# Minibinder design against a GreA/GreB C-terminal domain protein

The target is a transcription elongation factor GreA/GreB C-terminal domain-containing protein from Bacteroidota.

Target sequence: MKPIITRTDYDTLRNTIMFLPPMQKTKEVQLLFEELQSGDLISDSEIKPDVIRLNSYFEVEDEKTKKVLGYTITLPNDANLQEKKISVLSPLGIALIGFSEGMLVDCALPAGNKKLKILKVEN

Starting minibinder: SVSRPPYPPPGSEEARRERRERRRAFRYQQRQAAPKLARQLMEGMRKIEAEAAGESRRAKARKLKEFVRKFLQAKKDLHEMMGGDDDD

Co-folded model of the target and the binder:
């Protein structure tokens, strides 16, 4: 299943990635950008409220440990640990953006592969 | 289940190489983020001191301690989610 992204978010992410320092343009970042270029771009009015997008709050459950954590996806410069805001370009943000509430996602994280269930998305 | 990047077969040389690269990149990002994290901690403490300006020293200290505890817990939770080993 391909992730879903709005034209607005795609343009924002494209610009953000374009101006990243070279050391931060990891293979995962480049693969995300390529996927978004080939994926389903929809209008802001067409995107359903259960899709993780820029500025979405979401909750995920680690299927192995059953631990539940919640975060808000933001642009890199807006990331803030106190506010539970994580960068869309973090390993977790890259794994989840464009997927929907109820999906079970296989995430390739630095910790290893994890299965995370998206329990909740607020837009 | 779904996944974002196409995966190499588990246990393959490609899978091991990609995990090593992800870990290296993550450690680099942690080093680059450390000053920002310190600033965020200090900023949060300053905000609590300002918000608690009319409170007793004991009440203010309690709020600061709770903030630091929550900040460190959030840091630990995120690290365990993304950067810790899976062998736990």
């Amino acid at each position: 299943m391909k992730p879903i992204i709005t034209r607005t978010d795609y343009d924002t992410l494209r610009n953000t990635i374009m101006f990243l320092p070279p050391m931060q343009k990891t293979k995962e970042v480049q693969l995300l950008f390529e996927e978004l270029q080939s994926g389903d771009l929809i209008s802001d009015s067409e995107i359903k409220p259960d899709v993780i997008r820029l500025n979405s709050y979401f909750e995920v459950e680690d299927e192995k440990t059953k631990k539940v954590l919640g975060y808000t996806i933001t642009l890199p410069n807006d990331a803030n640990l106190q506010e539970k805001k994580i960068s869309v370009l973090s390993p977790l943000g890259i794994a989840l953006i464009g997927f929907s509430e109820g999906m079970l996602v296989d995430c390739a994280l630095p910790a290893g592969n994890k299965k995370l269930k998206i329990l909740k998305v607020e837009n | 289940s779904v996944s974002r990047p196409p995966y190499p077969p588990p246990g393959s040389e490609e899978a091991r190489r990609e995990r090593r690269e992800r870990r290296r990149a993550f450690r680099y990002q942690q080093r680059q983020a450390a000053p920002k994290l310190a600033r965020q901690l200090m900023e949060g403490m300053r905000k609590i001191e300002a918000e608690a300006a009319g409170e007793s020293r004991r009440a203010k200290a309690r709020k600061l301690k709770e903030f630091v505890r929550k900040f460190l817990q959030a840091k630990k939770d995120l690290h365990e989610m993304m950067g810790g080993d899976d062998d736990d």

All structures and binding effects described here are computed predictions rather than measurements.

## Q40W

Swapping Gln40 in the binder's first helix for tryptophan weakens the modelled interaction. Glutamine hydrogen-bonds to the backbone of target Ala79 and Leu81, whereas tryptophan only rests against these residues and Asn80. Binder Ser1 and Lys36 lose hydrogen bonds too. This exposed backbone probably suits a polar partner better than a large ring.

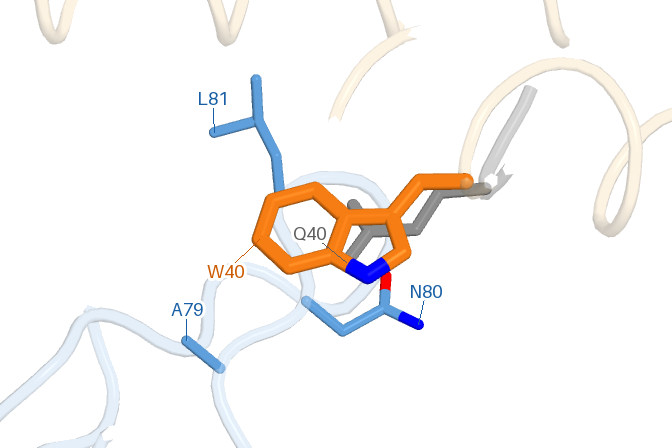
Q40W beside target Ala79, Asn80 and Leu81, with the old side chain in gray, the new one in orange and target residues in blue. Throughout, dashed lines are the polar contacts of just the one model drawn; a bond that most other predictions lack is treated as absent in the text.

## P6A and A74L

With P6A in the binder's N-terminal loop and A74L in its second helix, predicted affinity rises. Pro6 has no consistent contact, but Ala6 meets target Leu31. Leu74 keeps alanine's packing on target Leu81 and Lys84 and also reaches Gln82. Closer packing at either site could be responsible, as neither swap is tested alone. This mutant becomes the best design so far.

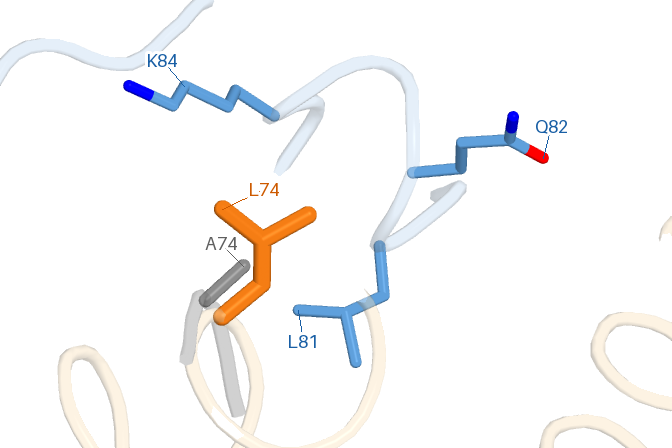
A74L with target Leu81, Gln82 and Lys84.

## E80Q

Predicted binding is essentially unchanged by E80Q in the second helix, and the swap is not kept. Glutamine gives up the salt bridge to target Lys67 while preserving the backbone hydrogen bond to target Lys114. That charge pair seems to contribute little.

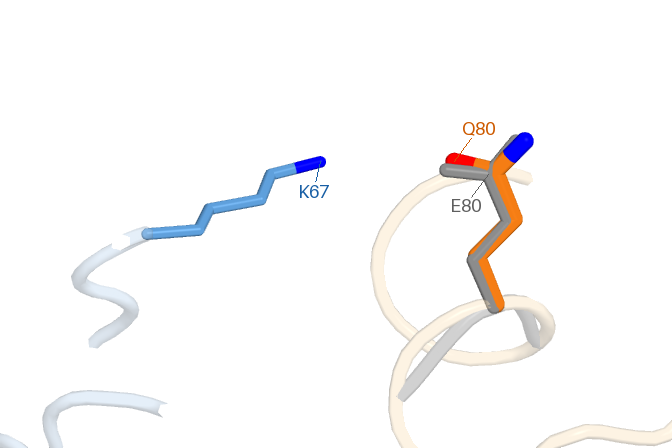
E80Q next to target Lys67.

## Q29L

The modelled interface deteriorates sharply with Q29L in the first helix. Gln29 only grazes target Thr26 and Pro91, and leucine makes similarly faint contact with Met23 and Gln24. These contacts do not explain so large a loss.

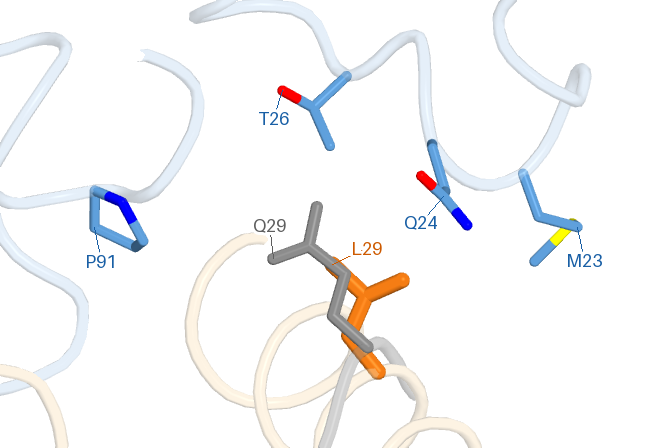
Q29L among target Met23, Gln24, Thr26 and Pro91.

## D77F

D77F, in the second helix, is computed to be strongly unfavorable. Asp77 forms a salt bridge with target Lys67 and lies against Leu69. The mutant cannot be placed on the target reliably, so its contacts are unknown. Losing the charge, adding a bulky ring, or both may be to blame.

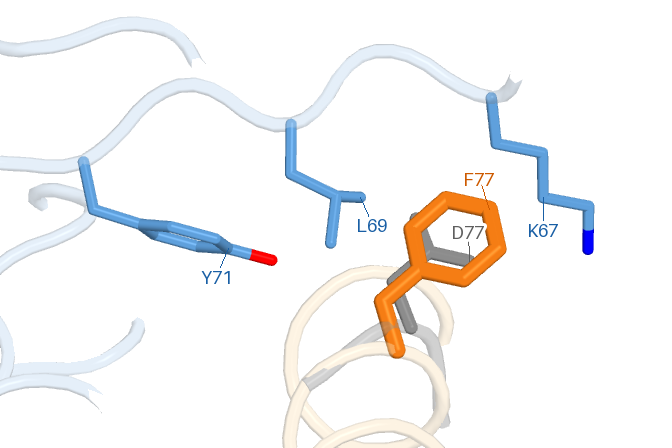
D77F near target Lys67, Leu69 and Tyr71.

## K75P

Predicted affinity falls when Lys75 in the second helix becomes proline. Both side chains touch target Leu81, but binder Leu37 loses its contact there, and binder Gln40 trades its bonds to the target backbone for one to Asn80. Proline lacks the amide hydrogen that a helix relies on and may distort this region. New contacts from binder Arg19 and Glu21 apparently fail to compensate.

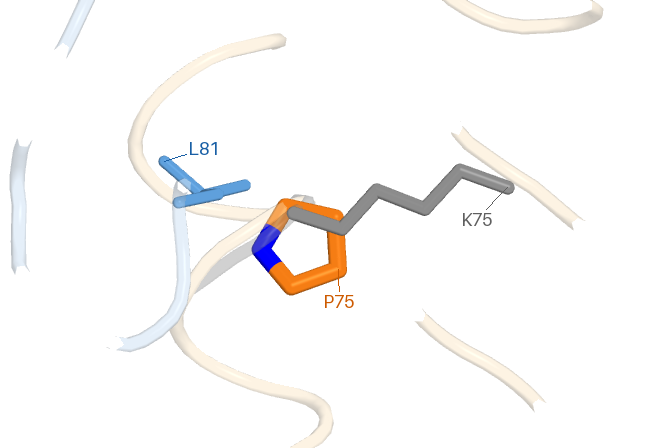
K75P against target Leu81.

## M81R

Predicted binding is greatly reduced by M81R in the second helix. Met81 sits against a hydrophobic patch formed by target Leu69, Leu92 and Leu116. With arginine, the model finds no dependable binding arrangement. A likely reason is the cost of pushing a charged group in among leucines.

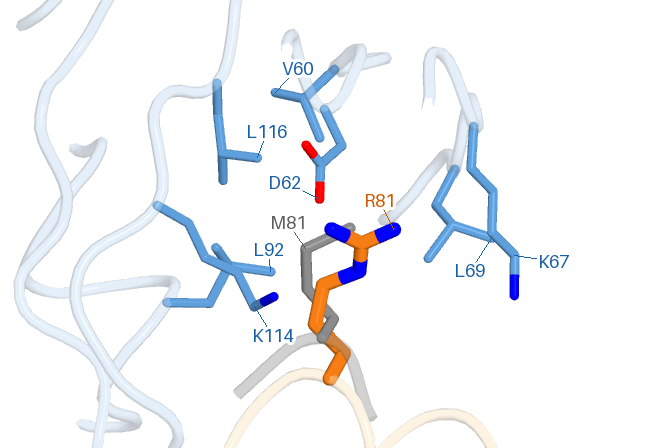
M81R with target Val60, Asp62, Lys67, Leu69, Leu92, Lys114 and Leu116.

## E18S

E18S in the first helix leaves the modelled interaction about as strong as before and is not carried forward. Glu18 forms a salt bridge with target Lys27, while the short serine merely brushes Glu28. The bridge appears dispensable, as solvent-exposed ones often are.

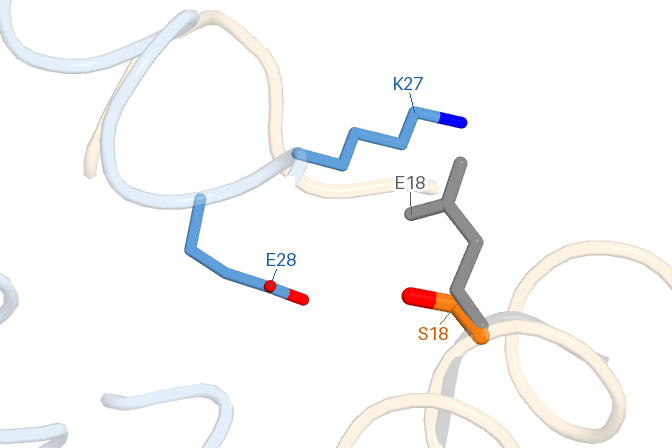
E18S near target Lys27 and Glu28.

## M82E

The modelled interface improves with M82E, near the end of the second helix. Like methionine, glutamate lies against target Pro91 and Leu92 and shares a backbone-to-backbone hydrogen bond with Ala111. It adds hydrogen bonds to target Ser90 and the Leu92 backbone, so the gain plausibly comes from satisfying polar groups without sacrificing packing. M82E joins P6A and A74L in the best design so far.

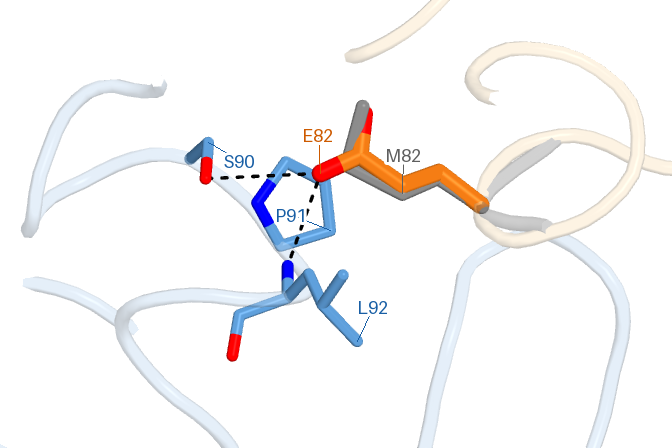
M82E with target Ser90, Pro91 and Leu92.

## E18D and F67M

Combining E18D in the first helix with F67M in the second makes no appreciable difference to predicted affinity. Asp18 preserves the salt bridge to target Lys27, while Met67 largely loses phenylalanine's contact with target Gln82. Elsewhere, binder Tyr7, Gln29 and Lys36 gain contacts and Gln40 loses a hydrogen bond. Opposing effects may cancel, and neither swap is kept.

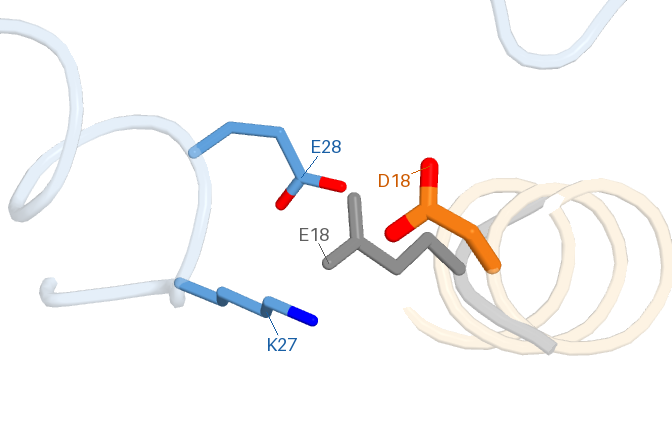
E18D beside target Lys27 and Glu28.

## R22M

The modelled interaction gets much weaker with R22M in the first helix. Arg22 lies along target Glu28, Ala108 and Pro110, forming a salt bridge with Glu28. Methionine keeps the packing and even reaches Leu109, but has no charge to offer. Binder Ser1 and Glu82 also lose hydrogen bonds. Packing alone seems a poor substitute for this salt bridge.

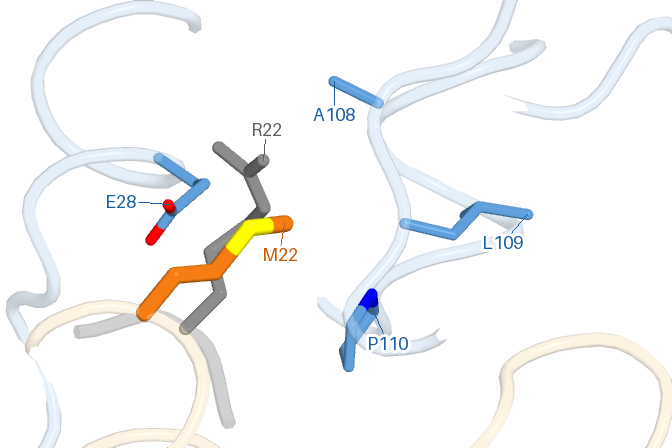
R22M with target Glu28, Ala108, Leu109 and Pro110.

## P5K and L74F

Predicted binding holds roughly steady with P5K in the N-terminal loop and L74F in the second helix. Pro5 touches target Glu35, whereas lysine meets Leu31 and brings its positive charge close to target Lys27. Phe74 covers the same target residues as leucine: Leu81, Gln82 and Lys84. Binder Tyr7 and Arg22 gain hydrogen bonds as Ser1 and Ala6 lose contacts. The individual effects cannot be separated, and the pair is dropped.

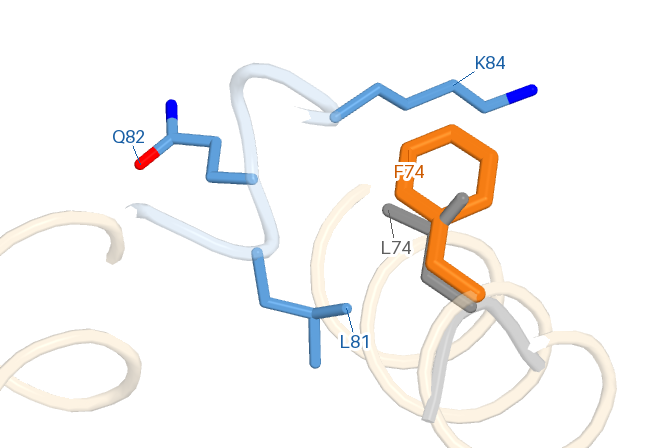
L74F against target Leu81, Gln82 and Lys84.

## S1Q and L78I

S1Q at the N-terminus, together with L78I in the second helix, is computed to be unfavorable. Gln1 still touches target Leu104 but lacks serine's hydrogen bond to Asp106. Ile78 keeps leucine's contact with target Tyr71 and loses the one with Ile86, perhaps because it branches closer to the backbone. Either swap could account for the decline.

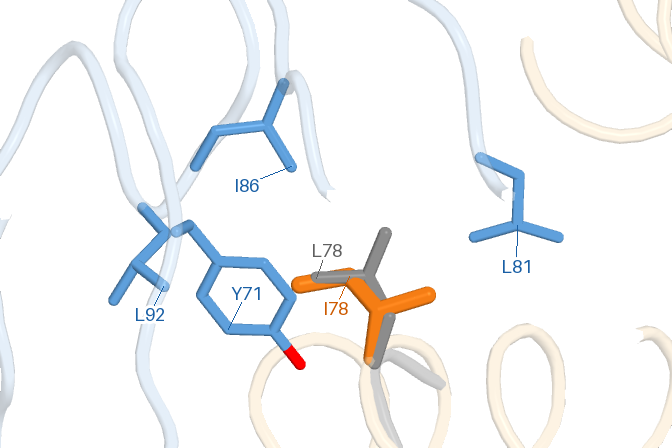
L78I among target Tyr71, Leu81, Ile86 and Leu92.

## E80R

Reversing a charge in the second helix with E80R leaves predicted affinity about level, and Glu80 stays. The salt bridge to target Lys67 disappears, while the backbone hydrogen bond to Lys114 survives. As with E80Q, the side chain here seems to matter little.

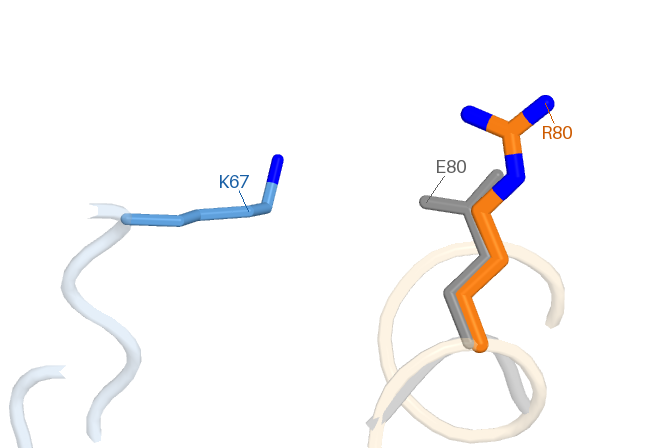
E80R next to target Lys67.

## M81I

The modelled interface is about equally good with M81I in the second helix, so methionine is retained. Isoleucine covers the same target Leu69, Leu92 and Leu116, although binder positions 80 and 81 lose their backbone hydrogen bonds to Lys114. Set beside M81R, this suggests that hydrophobic character matters more here than exact shape.

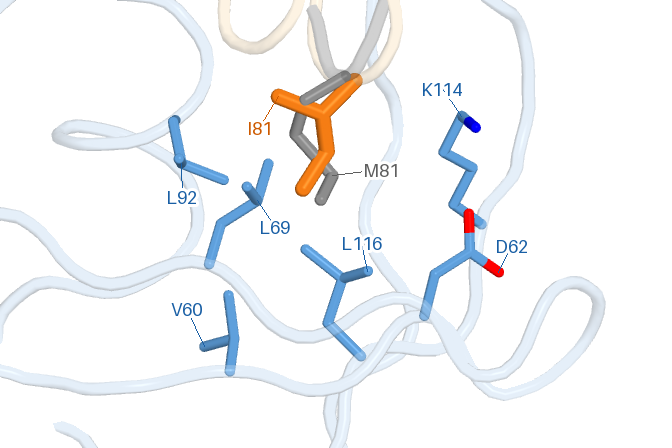
M81I with target Val60, Asp62, Leu69, Leu92, Lys114 and Leu116.

## R22V

Predicted binding is reduced by R22V in the first helix. Valine still touches target Glu28 and Pro110 but loses Ala108 and the salt bridge, and binder Arg23 loses a hydrogen bond to the Pro110 backbone. Both uncharged replacements point to the value of arginine's charge, though the contacts leave unclear why valine costs less than methionine.

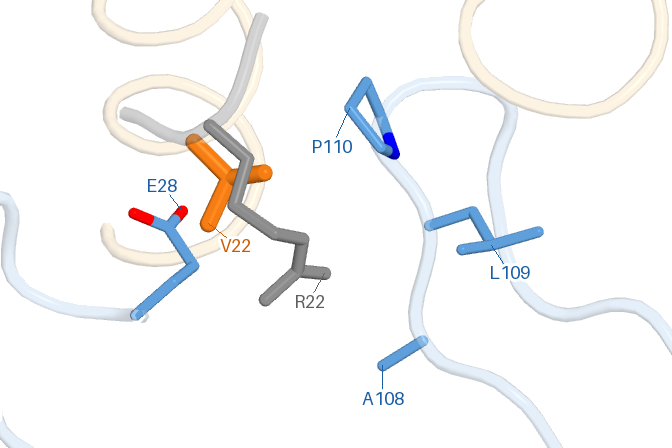
R22V with target Glu28, Ala108, Leu109 and Pro110.

## P5Y

With P5Y in the N-terminal loop, the modelled interaction gets stronger. Where proline touches target Glu35, tyrosine lies across Lys27, Glu28 and Leu31 and hydrogen-bonds to Glu28. Binder Tyr7 gains packing and a hydrogen bond at target Asp106, while Ser1 loses its bond there and Ala6 leaves Leu31. A broad ring with a polar tip probably suits this partly charged surface, without the like-charge pairing seen with lysine. The swap is kept.

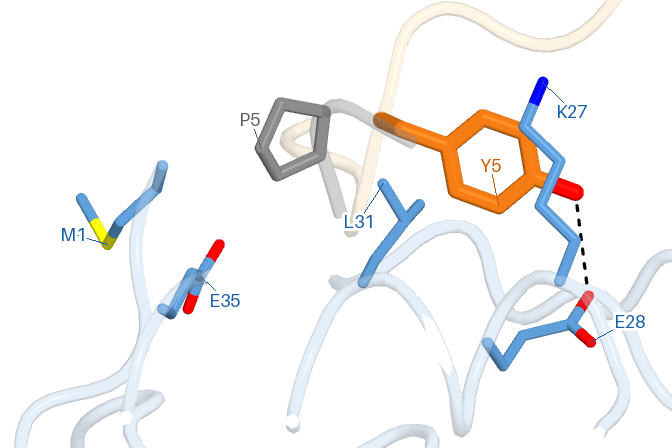
P5Y with target Met1, Lys27, Glu28, Leu31 and Glu35.

## The overall best design

The best design carries P5Y, P6A, A74L and M82E. Its predicted binding is much improved over the starting design, and its interface is modelled with confidence.

Final sequence: SVSRYAYPPPGSEEARRERRERRRAFRYQQRQAAPKLARQLMEGMRKIEAEAAGESRRAKARKLKEFVRKFLQLKKDLHEMEGGDDDD

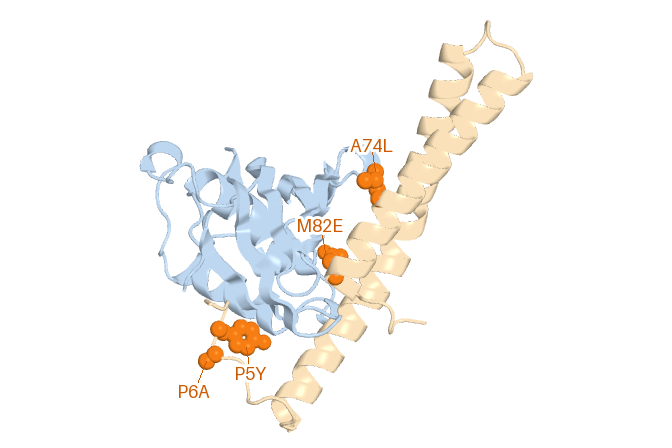
The whole final complex, with the target in pale blue, the binder in pale orange and side chains that differ from the start as orange spheres.

## What this target wants from a binder

Along the binder's second helix, the predictions favor hydrophobic side chains facing the target's nonpolar residues: methionine or isoleucine at 81 on the leucine patch, and probably leucine at 74 and 78, though those positions change only in paired swaps. They favor polar groups alongside, with Asp77 paired to target Lys67 and Glu82 bonded to the target's Leu92 backbone. The bond from Glu82 to Ser90 does not persist in the final model.

In the first helix, the predictions favor Arg22 opposite target Glu28 and Gln40 against the backbone around target Leu81. Gln29 is also worth keeping; in the final model it hydrogen-bonds to target Gln24 and the Leu89 backbone. In the N-terminal loop, tyrosine is favored at 5, while Val2 and Arg4 make untested contacts with the target backbone.

The salt bridges at binder positions 18 and 80 appear optional. The predictions argue against arginine at 81, uncharged replacements for Arg22, leucine at 29, large aromatic rings at 40 or 77, and proline at 75 within the second helix.